A proline in a loop, close to a helix bearing a phenylalanine and an isoleucine, marks this site on a response regulator from Rhizobium. Acidic side chains surround these nonpolar residues. The binder is an 83-residue minibinder that faces the site with its second and third helices. All structures and effects described here come from computation, and none from experiment.

Target sequence: MSGTFEARAGGETKVLVVEDEFFIADELRRKLTAAGLLVLGPVSSNEGALDLLEQQRPAIAVLDIHIGGTRVNPVAAKLRQLNVPFVLATASPPHEIASDPVLAGAVILEKPTDLDRLIEIVRRVIK

Starting binder sequence: QEEEIAALEEIEEAIEEIEEIIESGDRAEKEEKYEKAKEIFQRLYNRYKRLKEKSKDPELMRRIADRMRRFYRLFYELQDAVQ

Computed backbone of the complex, before any changes:
Amino acid sequence: MSGTFEARAGGETKVLVVEDEFFIADELRRKLTAAGLLVLGPVSSNEGALDLLEQQRPAIAVLDIHIGGTRVNPVAAKLRQLNVPFVLATASPPHEIASDPVLAGAVILEKPTDLDRLIEIVRRVIK
Amino acid sequence: QEEEIAALEEIEEAIEEIEEIIESGDRAEKEEKYEKAKEIFQRLYNRYKRLKEKSKDPELMRRIADRMRRFYRLFYELQDAVQ
Repeated sequence: MSGTFEARAGGETKVLVVEDEFFIADELRRKLTAAGLLVLGPVSSNEGALDLLEQQRPAIAVLDIHIGGTRVNPVAAKLRQLNVPFVLATASPPHEIASDPVLAGAVILEKPTDLDRLIEIVRRVIK
Repeated sequence: QEEEIAALEEIEEAIEEIEEIIESGDRAEKEEKYEKAKEIFQRLYNRYKRLKEKSKDPELMRRIADRMRRFYRLFYELQDAVQ
């Protein structure tokens, strides 16, 4: 059976983290690393995330919707182009996400993110 | 300046409440506070983000960010205590 995610078949599972608040990014990195995942980033900008995506392909991404006064849409669009799933970690969701064609349908976790729940979702998605 | 000071005071109050329950609460009390802390964080974080965009007091904003960092850390200490 061809693997749905080649990164999983080839070694450690890579998770891209895009988050502009350092204290939030640090907790995400620590928890994901403790779960045995390799964190790409964290990066705090669309440009940084896109640069990483040119070099490496993550199995999944964790995205804040608002980064540095702009939205994460360029990264989310690139991830969809690459067929890489993502989870949205957001402080205030609701209708804005559902009406955004790039972000619609993504799994949403409210901030402060339940990190155990995040790990469960990451593991389920990359299986 | 009054908005920043008020935010700082509210964050400090939230920190003190979580510290108290971590130290002396039983499991049921910690679980209840954990759920309330989630709502409190969402409100305070949204306020903090708005202040970051409009505040002209970088020293108070640094203190607010520092307190948000402490609150966030305590939130996960509380989560660990209930899980």

Each trial alters the baseline, meaning the best design so far, and is compared with it.

## Trial 1: position 83

The change p.Gln83Lys replaces the binder's last residue, which only grazes target Asp116. Engineered into the baseline, it is predicted to preserve binding. The lysine forms salt bridges with target Asp114 and Asp116, but exposed ion pairs at a chain end may be worth little. The starting design remains the baseline.

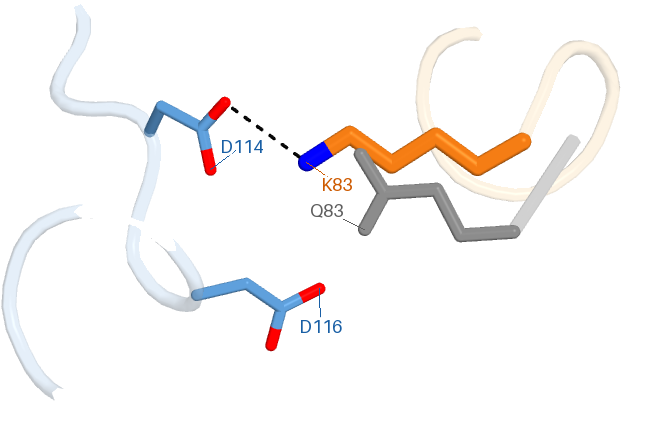
p.Gln83Lys beside target Asp114 and Asp116, with the old side chain gray, the new one orange and target residues blue. Only one of the repeated predictions is pictured each time, with dashes for its possible hydrogen bonds; the text counts only contacts that most of the models share.

## Trial 2: positions 45 and 52

On binder helix 2, Tyr45 rests against target Glu21, Ile24 and Ala91, and Lys52 pairs with Glu21. Compared with the baseline, p.Tyr45Gln + p.Lys52Ile is predicted to reduce affinity. Gln45 hydrogen-bonds to Glu21 but reaches neither nonpolar residue, Ile52 makes no lasting contact, and the binder shifts. Either the lost ring or the lost charge could be responsible, and both changes are dropped.

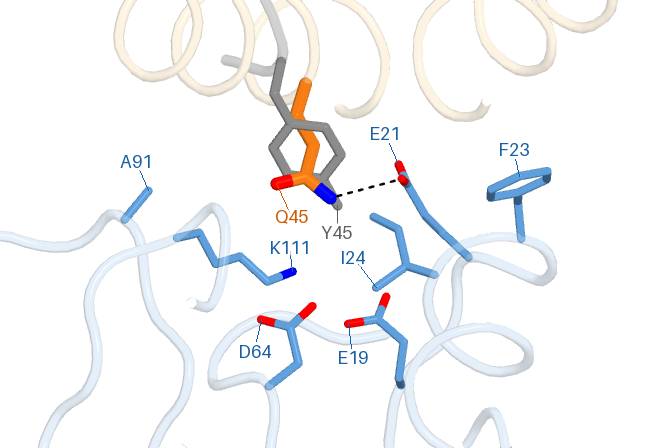
p.Tyr45Gln near target Glu21, Ile24 and Ala91.

## Trial 3: positions 48, 73 and 75

This trial makes p.Tyr48Ser + p.Arg73Val + p.Phe75Ile. Binder Tyr48 hydrogen-bonds to target Glu21, Arg73 pairs with target Glu27 while lying near the like-charged Arg30, and Phe75 touches target Pro112. The predicted outcome is essentially unchanged affinity. Ser48 and Val73 lose contact, while Ile75 still meets Pro112. New bonds from binder Tyr45 to target Glu19 and Asp64, and from binder Lys49 to Asp64, may offset the losses. The baseline stands.

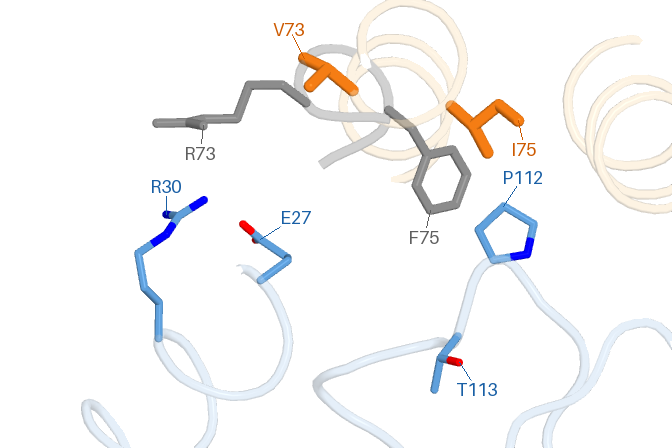
p.Arg73Val and p.Phe75Ile with target Glu27, Arg30 and Pro112.

## Trial 4: positions 39, 41 and 83

In p.Glu39Arg + p.Phe41Trp + p.Gln83Lys, the outgoing Glu39 has no regular partner, Phe41 lies against target Lys111 and Pro112, and Gln83 brushes target Asp116. Predicted binding after these changes is stronger. Trp41 extends to target Ile24, Lys83 pairs with Asp116, and Arg39 stays off the interface. Binder Lys38 also gains a salt bridge to target Glu110. The larger ring may fill the nonpolar patch better, and added positive charge may suit the acidic surface, but no change can be credited alone. All three enter the baseline.

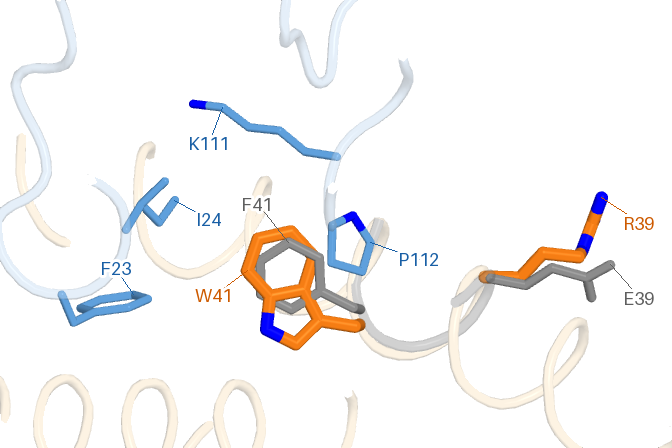
p.Phe41Trp and p.Glu39Arg with target Ile24, Lys111 and Pro112.

## Trial 5: positions 34, 41 and 79

The changes p.Tyr34Arg + p.Trp41Asp + p.Gln79Lys replace a tyrosine without lasting contacts, the tryptophan against target Ile24, Lys111 and Pro112, and a glutamine skimming target Asp114. The model leaves affinity far lower. The binder can no longer be placed reliably, so new contacts are unknown. A carboxylate in a nonpolar patch ringed by acids is a plausible cause, though it is not tested alone. The variant is discarded.

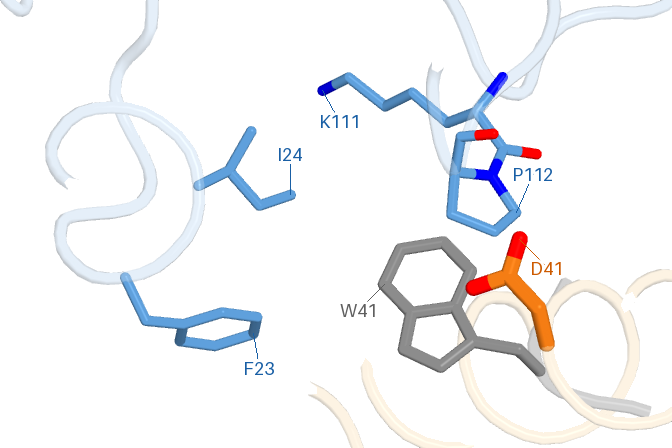
p.Trp41Asp, laid onto the earlier design's pose, near target Ile24, Lys111 and Pro112.

## Trial 6: position 83

The change is p.Lys83Gly, at a residue paired with target Asp116. The binder's predicted hold is neither tighter nor looser. Glycine gives up the salt bridge, which supports the inference that this terminal ion pair adds little. The baseline keeps Lys83.

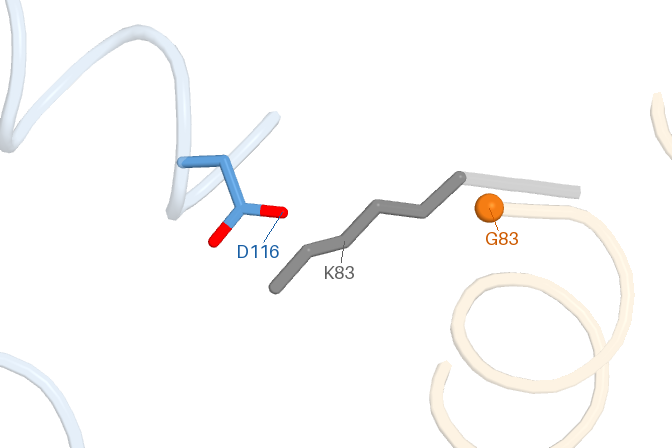
p.Lys83Gly beside target Asp116.

## Trial 7: position 45

Binder Tyr45 now touches target Phe23, Ile24 and Ala91. Introduced into the baseline, p.Tyr45Arg loosens modelled binding. The arginine pairs with target Glu21 but leaves the nonpolar residues and approaches the positive target Lys111. Bonds from binder Lys38 and Gln42 to target Glu110 also disappear. A salt bridge seems a poor substitute for the ring, and Tyr45 is retained.

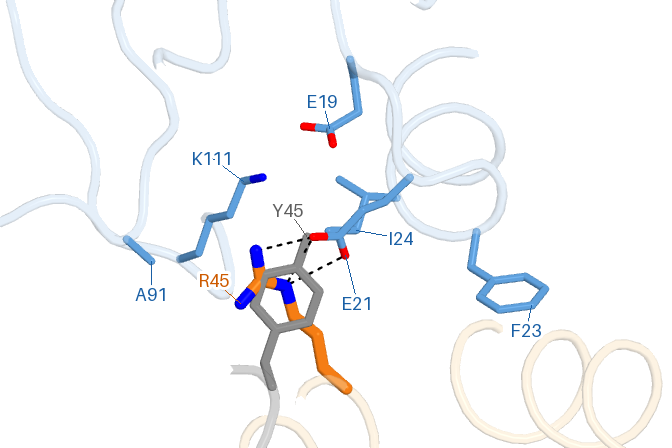
p.Tyr45Arg among target Glu21, Phe23, Ile24, Ala91 and Lys111.

## Trial 8: positions 69, 76 and 83

Binder Arg69 leans on target Phe23, and Lys83 pairs with target Asp116. Tyr76, on helix 3, contacts target Thr113 and Leu115 and hydrogen-bonds to the Thr113 backbone. Relative to the baseline, p.Arg69Gln + p.Tyr76Glu + p.Lys83Glu is expected to reduce affinity. Gln69 still meets Phe23, but Glu76 sits near target Glu27, and Glu83 near target Asp114 and Asp116. Repulsion between acids is a likely explanation, and the changes are not kept.

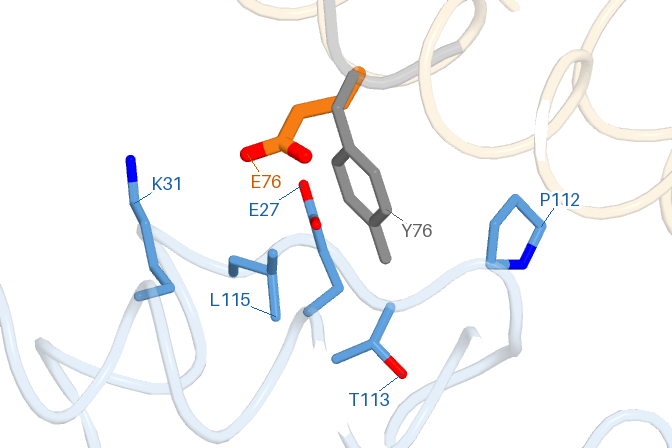
p.Tyr76Glu near target Glu27, Thr113 and Leu115.

## Trial 9: position 46

The change p.Asn46Phe affects a helix 2 residue in marginal contact with target Ala91. The prediction is no appreciable change in affinity. The phenylalanine finds no stable partner, so its nonpolar surface apparently goes unused. Asn46 stays.

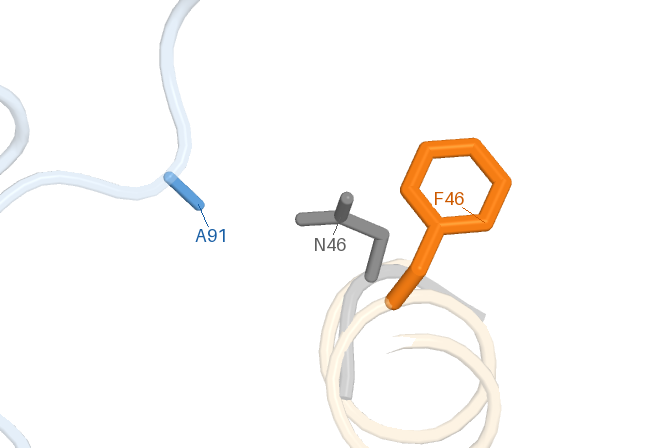
p.Asn46Phe near target Ala91.

## Trial 10: position 76

The change p.Tyr76Leu removes the ring that touches target Thr113 and Leu115, along with its backbone hydrogen bond. Computed binding after the change is stronger. Leu76 lies against target Glu27 instead. A compact, uncharged side chain may fit here more easily, although the contacts alone do not explain the gain. Leu76 joins the baseline.

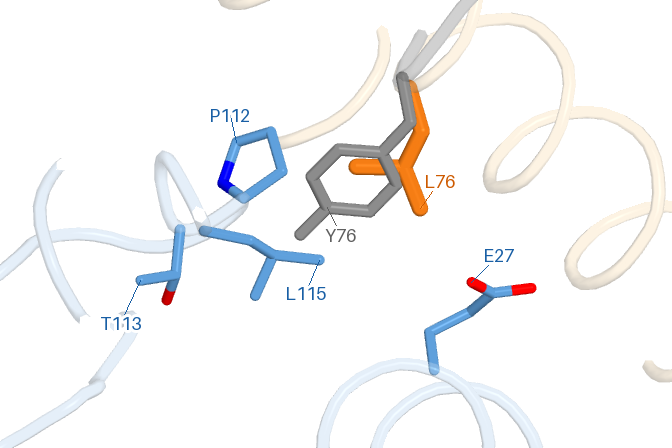
p.Tyr76Leu with target Glu27, Thr113 and Leu115.

## Trial 11: positions 72, 76 and 83

Binder Tyr72 spans target Phe23, Ile24, Glu27 and Pro112, Leu76 touches Glu27, and Lys83 pairs with target Asp114 and Asp116. It would seem that p.Tyr72Trp + p.Leu76Arg + p.Lys83Asn leaves predicted affinity lower. Trp72 keeps its neighbors and adds a hydrogen bond to Glu27. Arg76 pairs with Glu27, touches target Leu115 and bonds to the target Thr113 backbone, while Asn83 disengages. The added bonds may not repay the cost of accommodating bulkier groups, but the cause is unresolved. The baseline is unchanged.

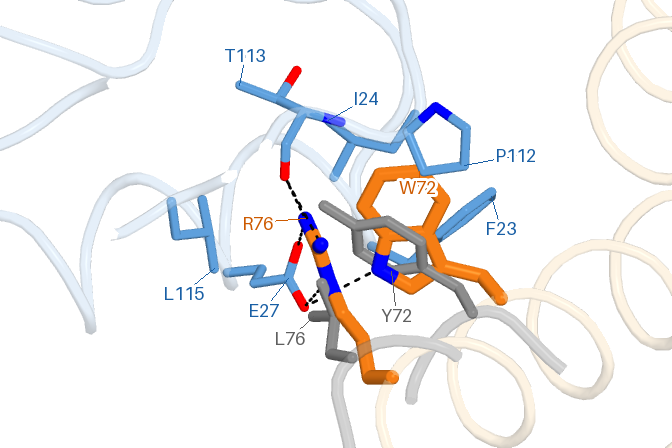
p.Tyr72Trp and p.Leu76Arg with target Phe23, Glu27, Thr113 and Leu115.

## Trial 12: positions 65 and 69

The changes are p.Ala65Arg + p.Arg69Gly, a turn apart on helix 3, where Ala65 grazes target Phe23 and Arg69 rests on it. The modelled hold on the target becomes tighter. Arg65 takes over the Phe23 contact, Gly69 hardly reaches it, and binder Arg73 settles against target Glu27. The arginine may approach the ring more favorably from its new position, though the two effects are not separated. Both changes are carried forward.

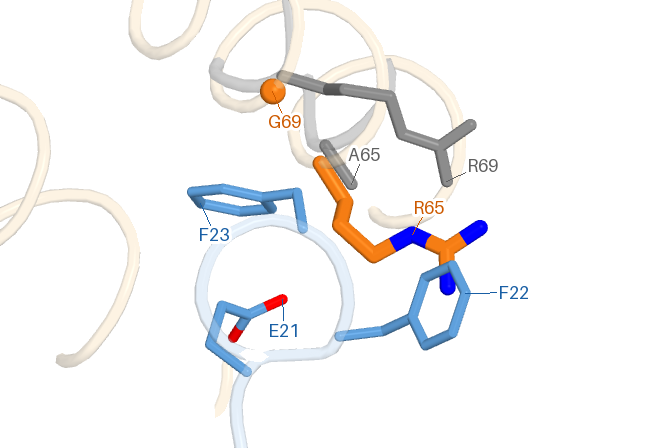
p.Ala65Arg and p.Arg69Gly around target Phe23.

## Trial 13: positions 41 and 69

Binder Trp41 contacts target Ile24, Lys111 and Pro112, and Gly69 is at the fringe of target Phe23. Built into the baseline, p.Trp41Phe + p.Gly69Ala preserves predicted binding. Phe41 loses Ile24, while Ala69 makes fuller contact with Phe23. The effects may cancel, or either aromatic ring may suffice at position 41. The baseline keeps Trp41 and Gly69.

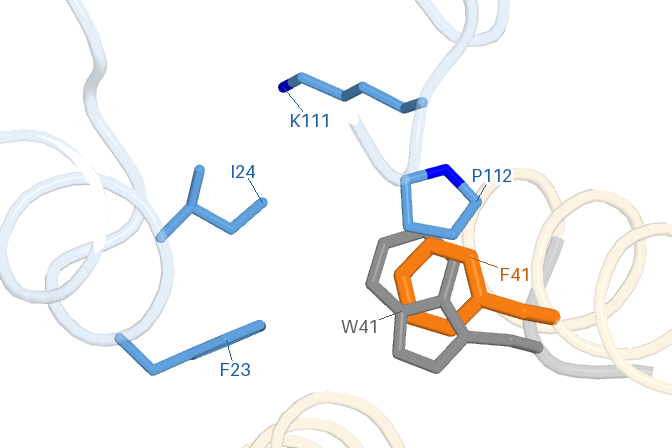
p.Trp41Phe with target Ile24, Lys111 and Pro112.

## Trial 14: positions 38 and 83

Binder Lys38 pairs with target Glu110 and lies along Pro112, while Lys83 engages target Asp114 and Asp116. Against the baseline, p.Lys38Asn + p.Lys83Arg is predicted to reduce affinity sharply. Asn38 only skims Pro112, Arg83 has no lasting partner, and binder Tyr45 and Tyr72 lose contact with target Phe23 and Pro112, respectively. Because position 83 tolerated glycine earlier, losing Lys38 is the likelier cause, though this is unproven. Both lysines stay.

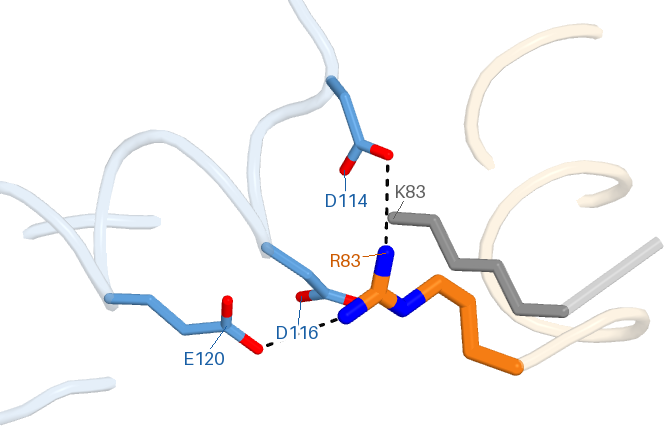
p.Lys83Arg near target Asp114 and Asp116.

## Trial 15: positions 42 and 75

This trial makes p.Gln42Tyr + p.Phe75Tyr. Both original residues touch target Pro112, and Gln42 also hydrogen-bonds to target Glu110 and the Lys111 backbone. The predicted outcome is a large loss of affinity. The tyrosines keep these contacts, but binder Lys38 parts from target Glu110, Trp41 from target Lys111, and Tyr45 from target Phe23. Extra bulk around the proline may displace neighboring side chains. Neither change is adopted.

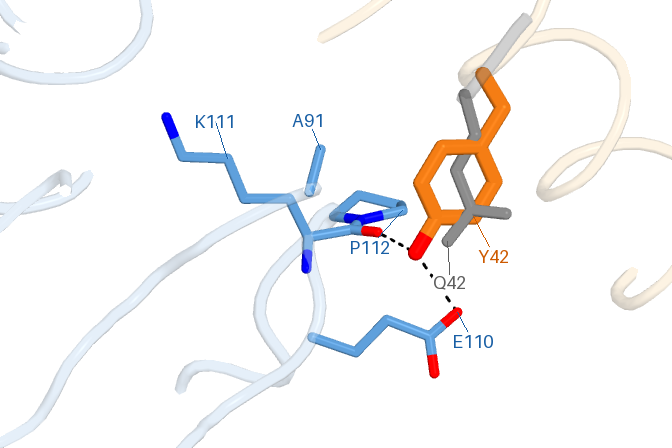
p.Gln42Tyr against target Glu110, Lys111 and Pro112.

## Trial 16: position 49

The change p.Lys49Arg alters a helix 2 residue paired with target Asp20. Predicted binding afterward is about the same. The arginine loses that salt bridge and lightly touches target His66, suggesting that this ion pair is dispensable. Lys49 remains.

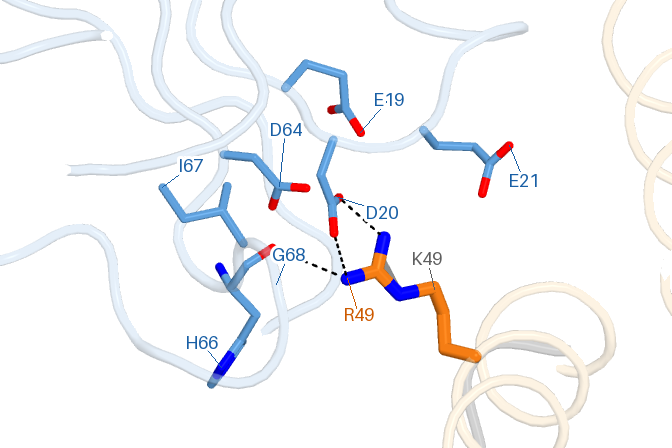
p.Lys49Arg near target Asp20 and His66.

## Trial 17: position 45

The change p.Tyr45Val shortens a side chain that contacts target Phe23, Ile24, Ala91 and Lys111 and hydrogen-bonds to the last. The calculation leaves affinity much lower. Valine keeps none of these contacts. Together with the glutamine and arginine variants, this suggests that the position needs the ring's reach and breadth, and that nonpolar character alone is insufficient. Tyr45 is kept.

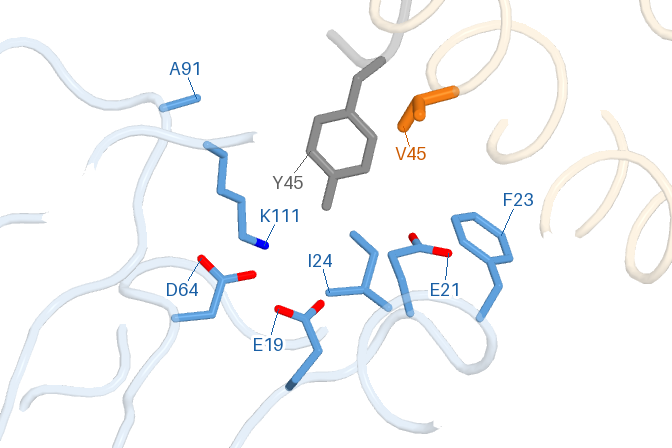
p.Tyr45Val among target Phe23, Ile24, Ala91 and Lys111.

## What the predictions favor

The best design is the baseline from trial 12, carrying p.Glu39Arg + p.Phe41Trp + p.Ala65Arg + p.Arg69Gly + p.Tyr76Leu + p.Gln83Lys. It is predicted to bind far better than the starting design, and its interface is modelled with confidence.

Final binder sequence: QEEEIAALEEIEEAIEEIEEIIESGDRAEKEEKYEKAKRIWQRLYNRYKRLKEKSKDPELMRRIRDRMGRFYRLFLELQDAVK

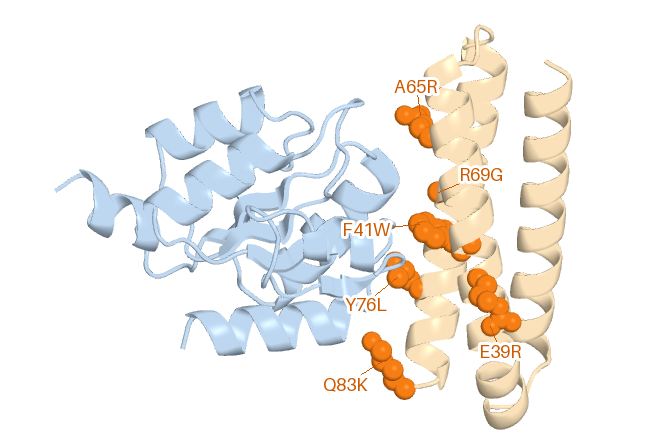
The final complex, with the target pale blue, the binder pale orange and side chains that differ from the start as orange spheres.

The predictions favor aromatic cover for target Phe23, Ile24 and Pro112. Tyrosine at binder position 45 has the clearest support, accompanied by tryptophan or phenylalanine at 41 and tyrosine at 72. Binder Lys38 and Gln42 appear to secure the target's Glu110 to Pro112 segment through a salt bridge and hydrogen bonds. On helix 3, the predictions favor leucine at 76, beside target Glu27 and Leu115, and arginine at 65 with a small residue at 69, next to target Phe23. Ion pairs from binder positions 49 and 83 seem to matter little.

They disfavor shortening or charging position 45. On the evidence of combined changes, they also disfavor acids at 41 and 76, a short side chain at 38, and added bulk around target Pro112. Despite the site's acidity, a new salt bridge does not by itself improve predicted binding.